Substitutions in a minibinder against RsbS

The binder covers a mostly helical face of the antagonist protein RsbS, where leucine, methionine and aromatic side chains lie among charged ones. The starting design, a 72-residue minibinder, meets this face with two helices and its N-terminal loop.

Target sequence: MRIPILKLQNYLLISIQVELDDKTAIQFQEDLLNQIYKSGAKGVVIDLTSVDIIDSFIAKVLGDVVTMSDLMGAKVVLTGIQPAVAMTLIELGIHMQDVQTALNLEQGLIKLRQELEG

Starting binder: RSKFNIKILKLLIKLFKEAIKNGDYEKAKKTAKVIAKYIKNNIDDKKAFDLTDEKMKSMSFEEILKLFEKFL

A model of the two together, with the target as the first chain:
């Protein structure tokens, strides 16, 4: 099962609509990072609106995605973070100091455009 | 638990080489730290792998690269 990645100009847009098991999360990490590298994307919006809960492994994979995307010059915005997911990310200390958040995918894209262009 | 993905490691090493080639030594240092963390956390070998900031200061980028490439 693969998570689709939509390319829009310098942005990659992802809405996670499937269960995030270990295999799916690892495949998503590989696909996204390769696409950032190939396309030179400057921003990534990852919409978690449909994700009710994550475990510590999935949180680590997401944190690695944010870190590695930043190394490639791509700024990540996480959107639609539900309370249980936010608690897991905070408890694990993953990227919260540098990660941008927004209410939904549209607001995440607006935020990235403002940051990248001003 | 052991979720090593050699494609991710290859990509990170490529980024490290590019930073060195471009003279972006701060990005090279940051990338090396990310690679070291990735190896430590995702390659469950019998050997502990630990590459601290202090240790990297005593190594050339070429030496660090050779160390990382052992895991490919």

All structures and outcomes described here are computed, and none has been measured. Each candidate is made from the best design so far, the incumbent, and compared with it. Substitutions are always in the binder.

The first candidate carries N41E in helix 2, where the asparagine rests against target K60. It is predicted to bind better and becomes the incumbent. The glutamate forms a salt bridge with K60, which probably outweighs both the nearby like charge of target D64 and the loss of binder N42's hydrogen bond to K60.

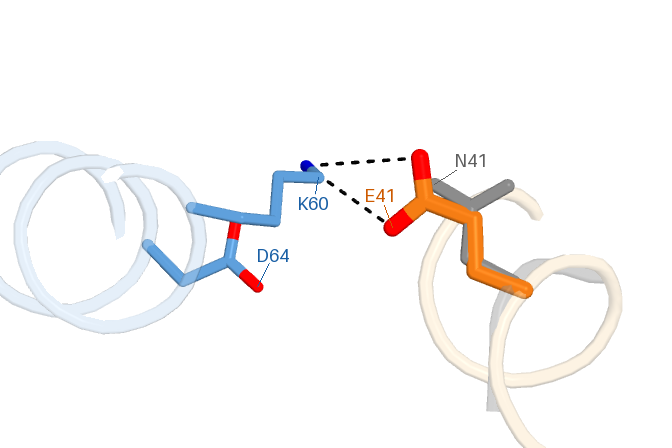
N41E beside target K60 and D64, with the old side chain in gray, the new one in orange and target residues in blue. Here and below, any dashes link polar atoms that lie close in one sampled model; only those that persist from model to model count as bonds in the text.

K14N replaces a helix 1 lysine that lies along target Y37 and hydrogen-bonds to it. The modelled interaction gets weaker, and the lysine stays. Asparagine only grazes Y37, probably because it is too short and polar to cover the ring.

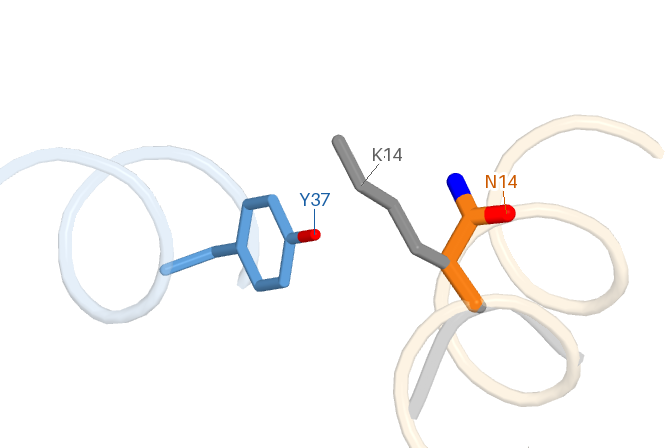
K14N with target Y37.

E41Y exchanges the glutamate paired with target K60 for a tyrosine. This candidate is predicted to bind far worse and is dropped. It has no reliable placement on the target, so its contacts are unknown. Tyrosine gives up the charge pairing, and its ring may fit poorly between target K60 and D64.

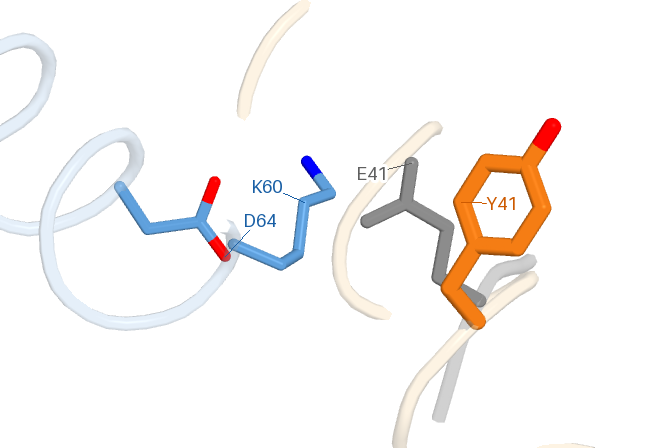
E41Y laid onto the earlier design's pose, with target K60 and D64.

I8V trims a helix 1 isoleucine that touches target Q29, E30 and M68. Predicted binding is about the same, and the incumbent stands. Valine keeps E30 and M68 and trades Q29 for target L33, so a slightly smaller branched hydrocarbon seems to do the same job.

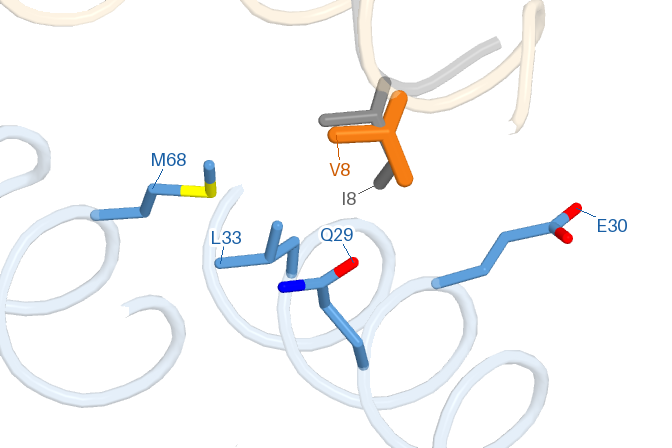
I8V with target Q29, E30, L33 and M68.

The next candidate combines L11M, T31W and E41K. Binder L11 sits against target L33, Y37 and M72, T31 just reaches target L71, and E41 pairs with target K60. The modelled interaction gets much weaker, with no dependable pose, and the set is discarded. Putting a lysine opposite K60 is a plausible cause, but the bulky tryptophan or more flexible methionine could also contribute.

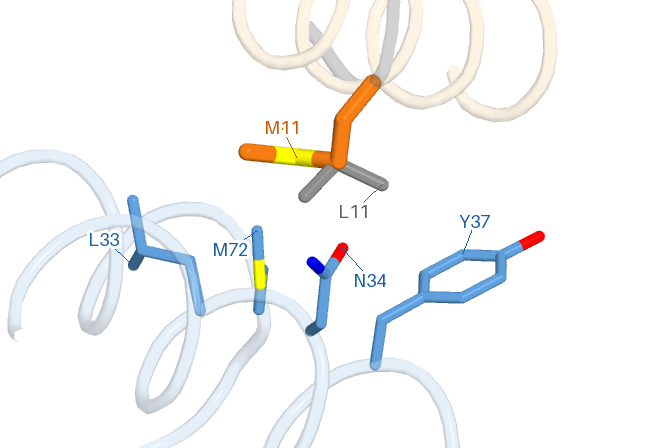
L11M laid onto the earlier design's pose, with target L33, N34, Y37 and M72.

N5K changes an asparagine in the N-terminal loop that hydrogen-bonds to target E30. The prediction is for far worse binding, so the asparagine remains. The complex is too uncertain to read contacts from. Although lysine complements glutamate in charge, this spot may need a short hydrogen-bonding side chain.

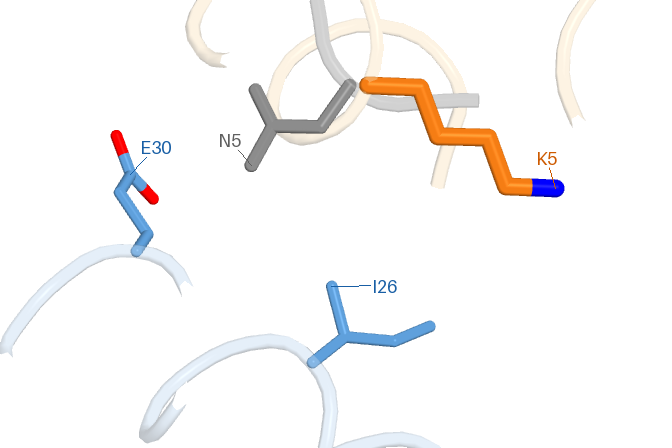
N5K with target I26 and E30.

K7T, K14A and K27L come together. Binder K7 lies against target E30 and forms a salt bridge with it, K14 meets target Y37, and K27 in helix 2 hydrogen-bonds to the backbone of target L71. The candidate is predicted to bind much worse and is set aside. No trustworthy pose emerges, and with three contacting lysines removed at once, the loss cannot be assigned to any one.

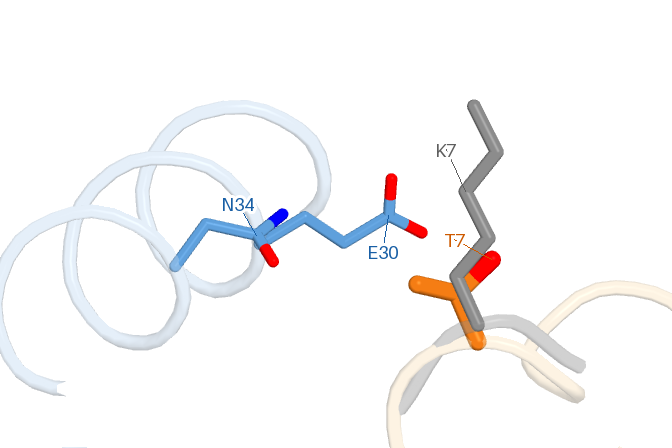
K7T with target E30 and N34.

I8N puts an amide in place of the isoleucine touching target Q29, E30 and M68. The modelled interaction weakens sharply, and the incumbent is unchanged. The binder finds no settled position. Since valine is tolerated at a similar size, the likely problem is a polar group beside the nonpolar M68.

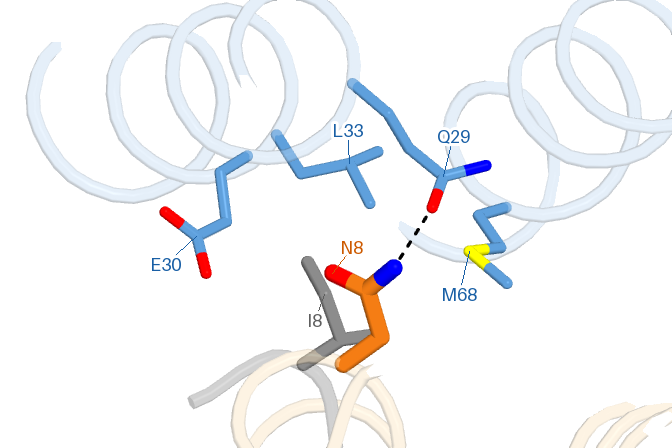
I8N with target Q29, E30, L33 and M68.

K14I replaces the lysine that both covers target Y37 and hydrogen-bonds to it. Predicted binding is essentially unchanged, and the substitution is not carried forward. Isoleucine still lies against the ring, without the hydrogen bond. Taken with K14N, this suggests that nonpolar contact is what matters here.

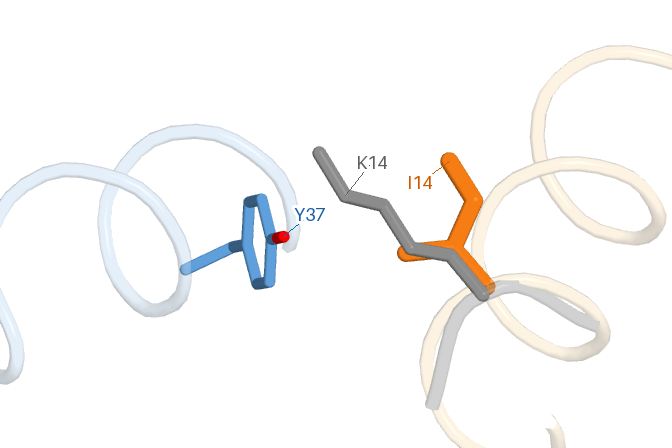
K14I with target Y37.

T31I alters the helix 2 threonine that only brushes target L71. The modelled interaction gets stronger, making this candidate the incumbent. Isoleucine settles against L71, and replacing a hydroxyl with more hydrocarbon probably suits that leucine. Elsewhere, binder R1 gains contact with target F57, while binder L11 loses contact with target M72.

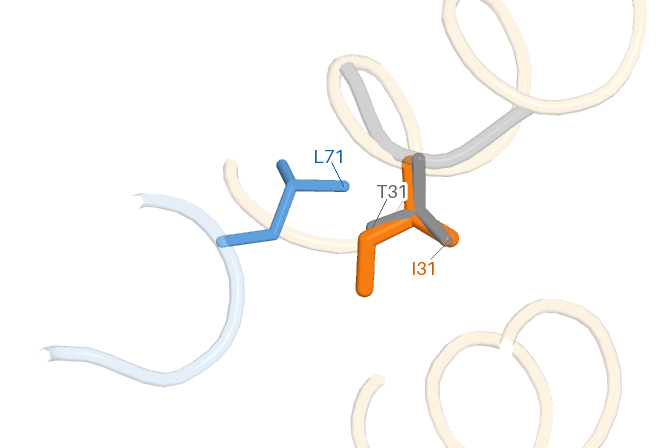
T31I with target L71.

K7I changes the helix 1 lysine that lies against target E30 and pairs with its charge. This candidate is predicted to bind far worse and is not kept. Its placement is unreliable, but a branched hydrocarbon would offer the glutamate no polar partner, which may explain the result.

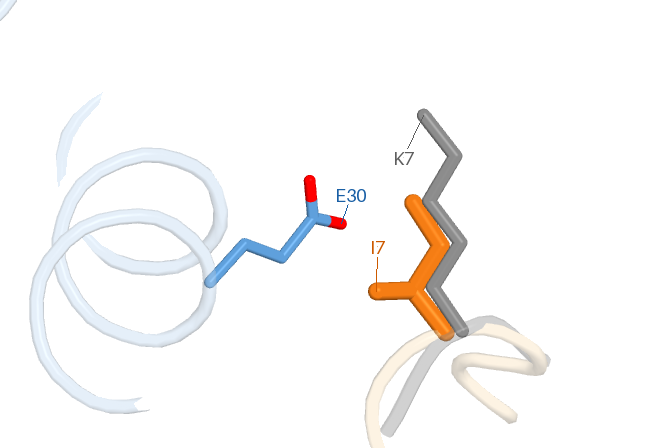
K7I with target E30.

K27R swaps in arginine for the lysine that hydrogen-bonds to the backbone of target L71. Predicted binding is much worse, so lysine stays. Arginine makes the same hydrogen bond, and binder L11 even regains target M72. The contacts do not explain this outcome.

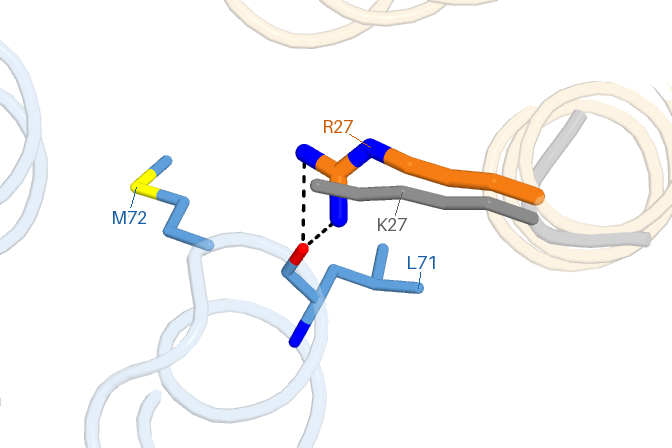
K27R with target L71 and M72.

S2N, K3Y and N5S all fall in the N-terminal loop. In the incumbent, S2 grazes target I26 and F57, K3 touches target F57 and K60 and forms a salt bridge with target D64, and N5 now only skims target I26 and E30. The candidate is predicted to bind better and takes over as incumbent.

Binder N2 makes no lasting contact. Y3 lies against target D22, I26 and F57 and hydrogen-bonds to D22, while S5 touches and hydrogen-bonds to target E30. Binder L11 recovers target M72, and K7 loses its salt bridge with E30. Tyrosine plausibly suits a site with two nonpolar side chains beside an acid, and serine supplies a short hydrogen-bond donor, but no substitution is tested alone.

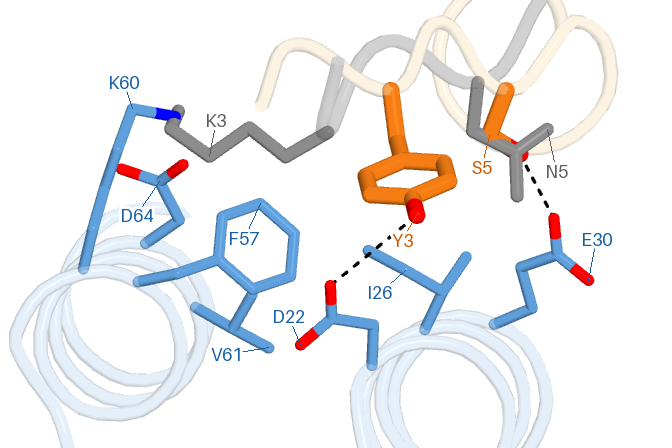
K3Y and N5S with target D22, I26, E30, F57, K60, V61 and D64.

R1M, K7R and L15F are made together. Binder R1 touches target D22 and F57 and forms salt bridges with target D22 and D55, K7 rests on target E30, and L15 in helix 1 meets target Y37 and M72. The modelled interaction gets far weaker, and the incumbent holds.

The binder shifts on the target. M1 has no stable contact, R7 bridges to target E30 and hydrogen-bonds to target Q27, and F15 adds target L33 and N34 to the leucine's partners. New contacts also appear elsewhere, but binder Y3 no longer lies against target D22, I26 and F57. Losing the loop's hold may outweigh the gains, though the substitution responsible is not isolated.

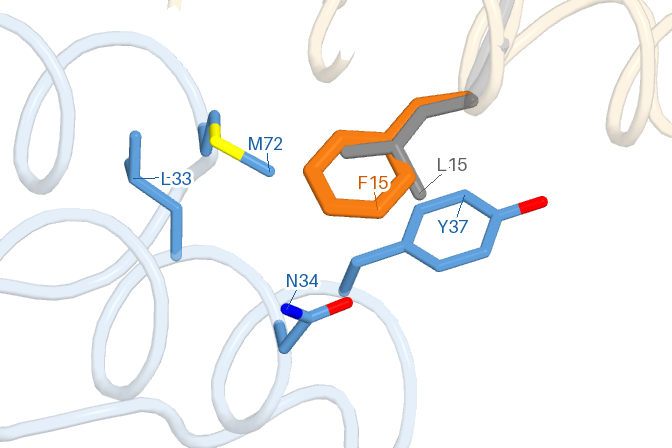
L15F, with the old binder laid onto the new pose, beside target L33, N34, Y37 and M72.

K7I is tried on the current incumbent, where the lysine touches target E30 without a salt bridge. Again the prediction is for far worse binding, and the substitution is dropped. There is no credible pose. Loss of a salt bridge therefore cannot be the whole explanation, and lysine's reach, general charge or greater ease in a helix may matter.

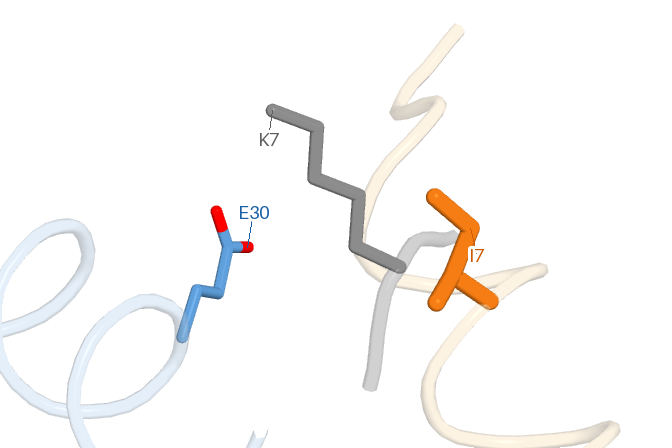
K7I with target E30.

L12G removes the helix 1 side chain that rests on target M68. The modelled interaction becomes much weaker, and leucine is retained. The binder cannot be placed with confidence. Glycine probably both leaves a gap over the methionine and loosens the helix.

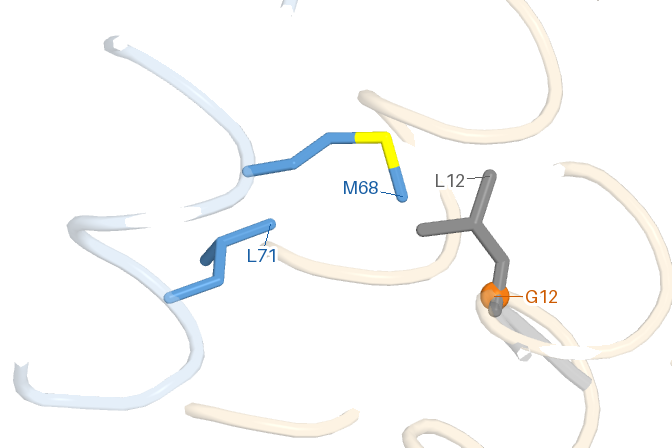
L12G with target M68 and L71.

Another candidate combines R1S, K27L and F49D. Binder R1 pairs with target D22 and D55 and touches target F57, K27 bonds to the backbone of target L71, and F49 sits in a loop with no regular target contact. It is predicted to bind far worse and is not adopted. Neither S1 nor D49 engages the target, L27 only skims L71, and binder L11 loses target M72. The lost polar contacts are likely contributors, but F49D could also disturb the binder's fold.

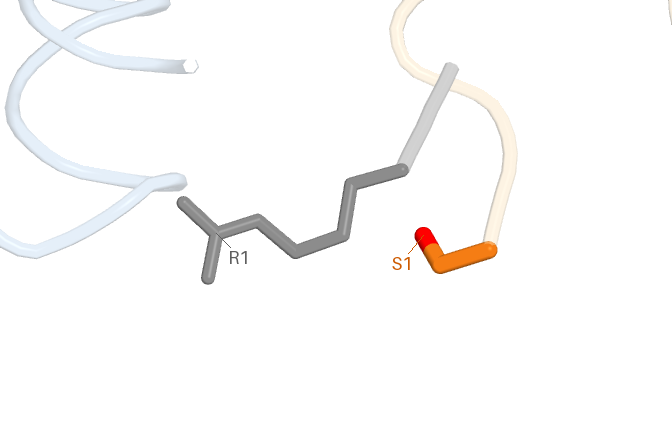
R1S, with the old binder laid onto the new pose and no target residue close enough to draw.

The best design overall carries N41E, T31I, S2N, K3Y and N5S. It is predicted to bind far better than the starting design, and its interface is modelled with confidence.

Final binder: RNYFSIKILKLLIKLFKEAIKNGDYEKAKKIAKVIAKYIKENIDDKKAFDLTDEKMKSMSFEEILKLFEKFL

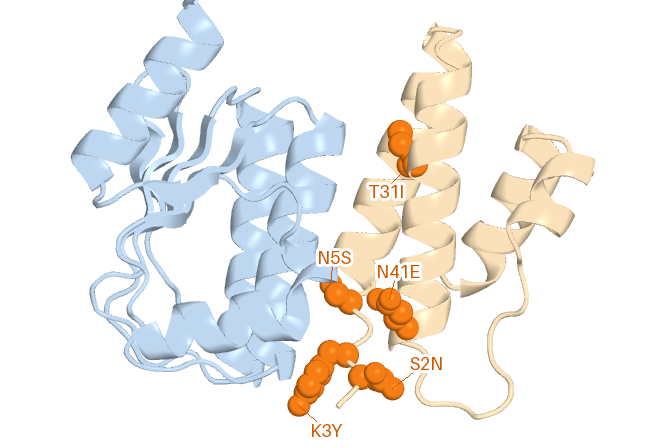
The final complex, with the target in pale blue, the binder in pale orange and side chains that differ from the start as orange spheres.

The predictions favor nonpolar cover over target L33, Y37, M68, L71 and M72, supplied by binder I8, L11, L12, L15, I31, V34 and Y38. Position 8 accepts isoleucine or valine, and position 31 prefers isoleucine to threonine. Position 14 needs enough hydrocarbon to lie on target Y37, from lysine or isoleucine, while binder E18 hydrogen-bonds to that tyrosine.

Around this patch, they favor glutamate at binder position 41 facing target K60, lysine at 7 beside target E30, and lysine at 27 reaching the backbone of target L71. The preferred loop has R1 at target D22 and D55, Y3 across target D22, I26 and F57, and S5 at target E30, though evidence for these three comes only from combined substitutions. The predictions argue against asparagine at 8 or 14, glycine at 12, lysine at 5, isoleucine at 7, tyrosine at 41 and even the seemingly conservative arginine at 27.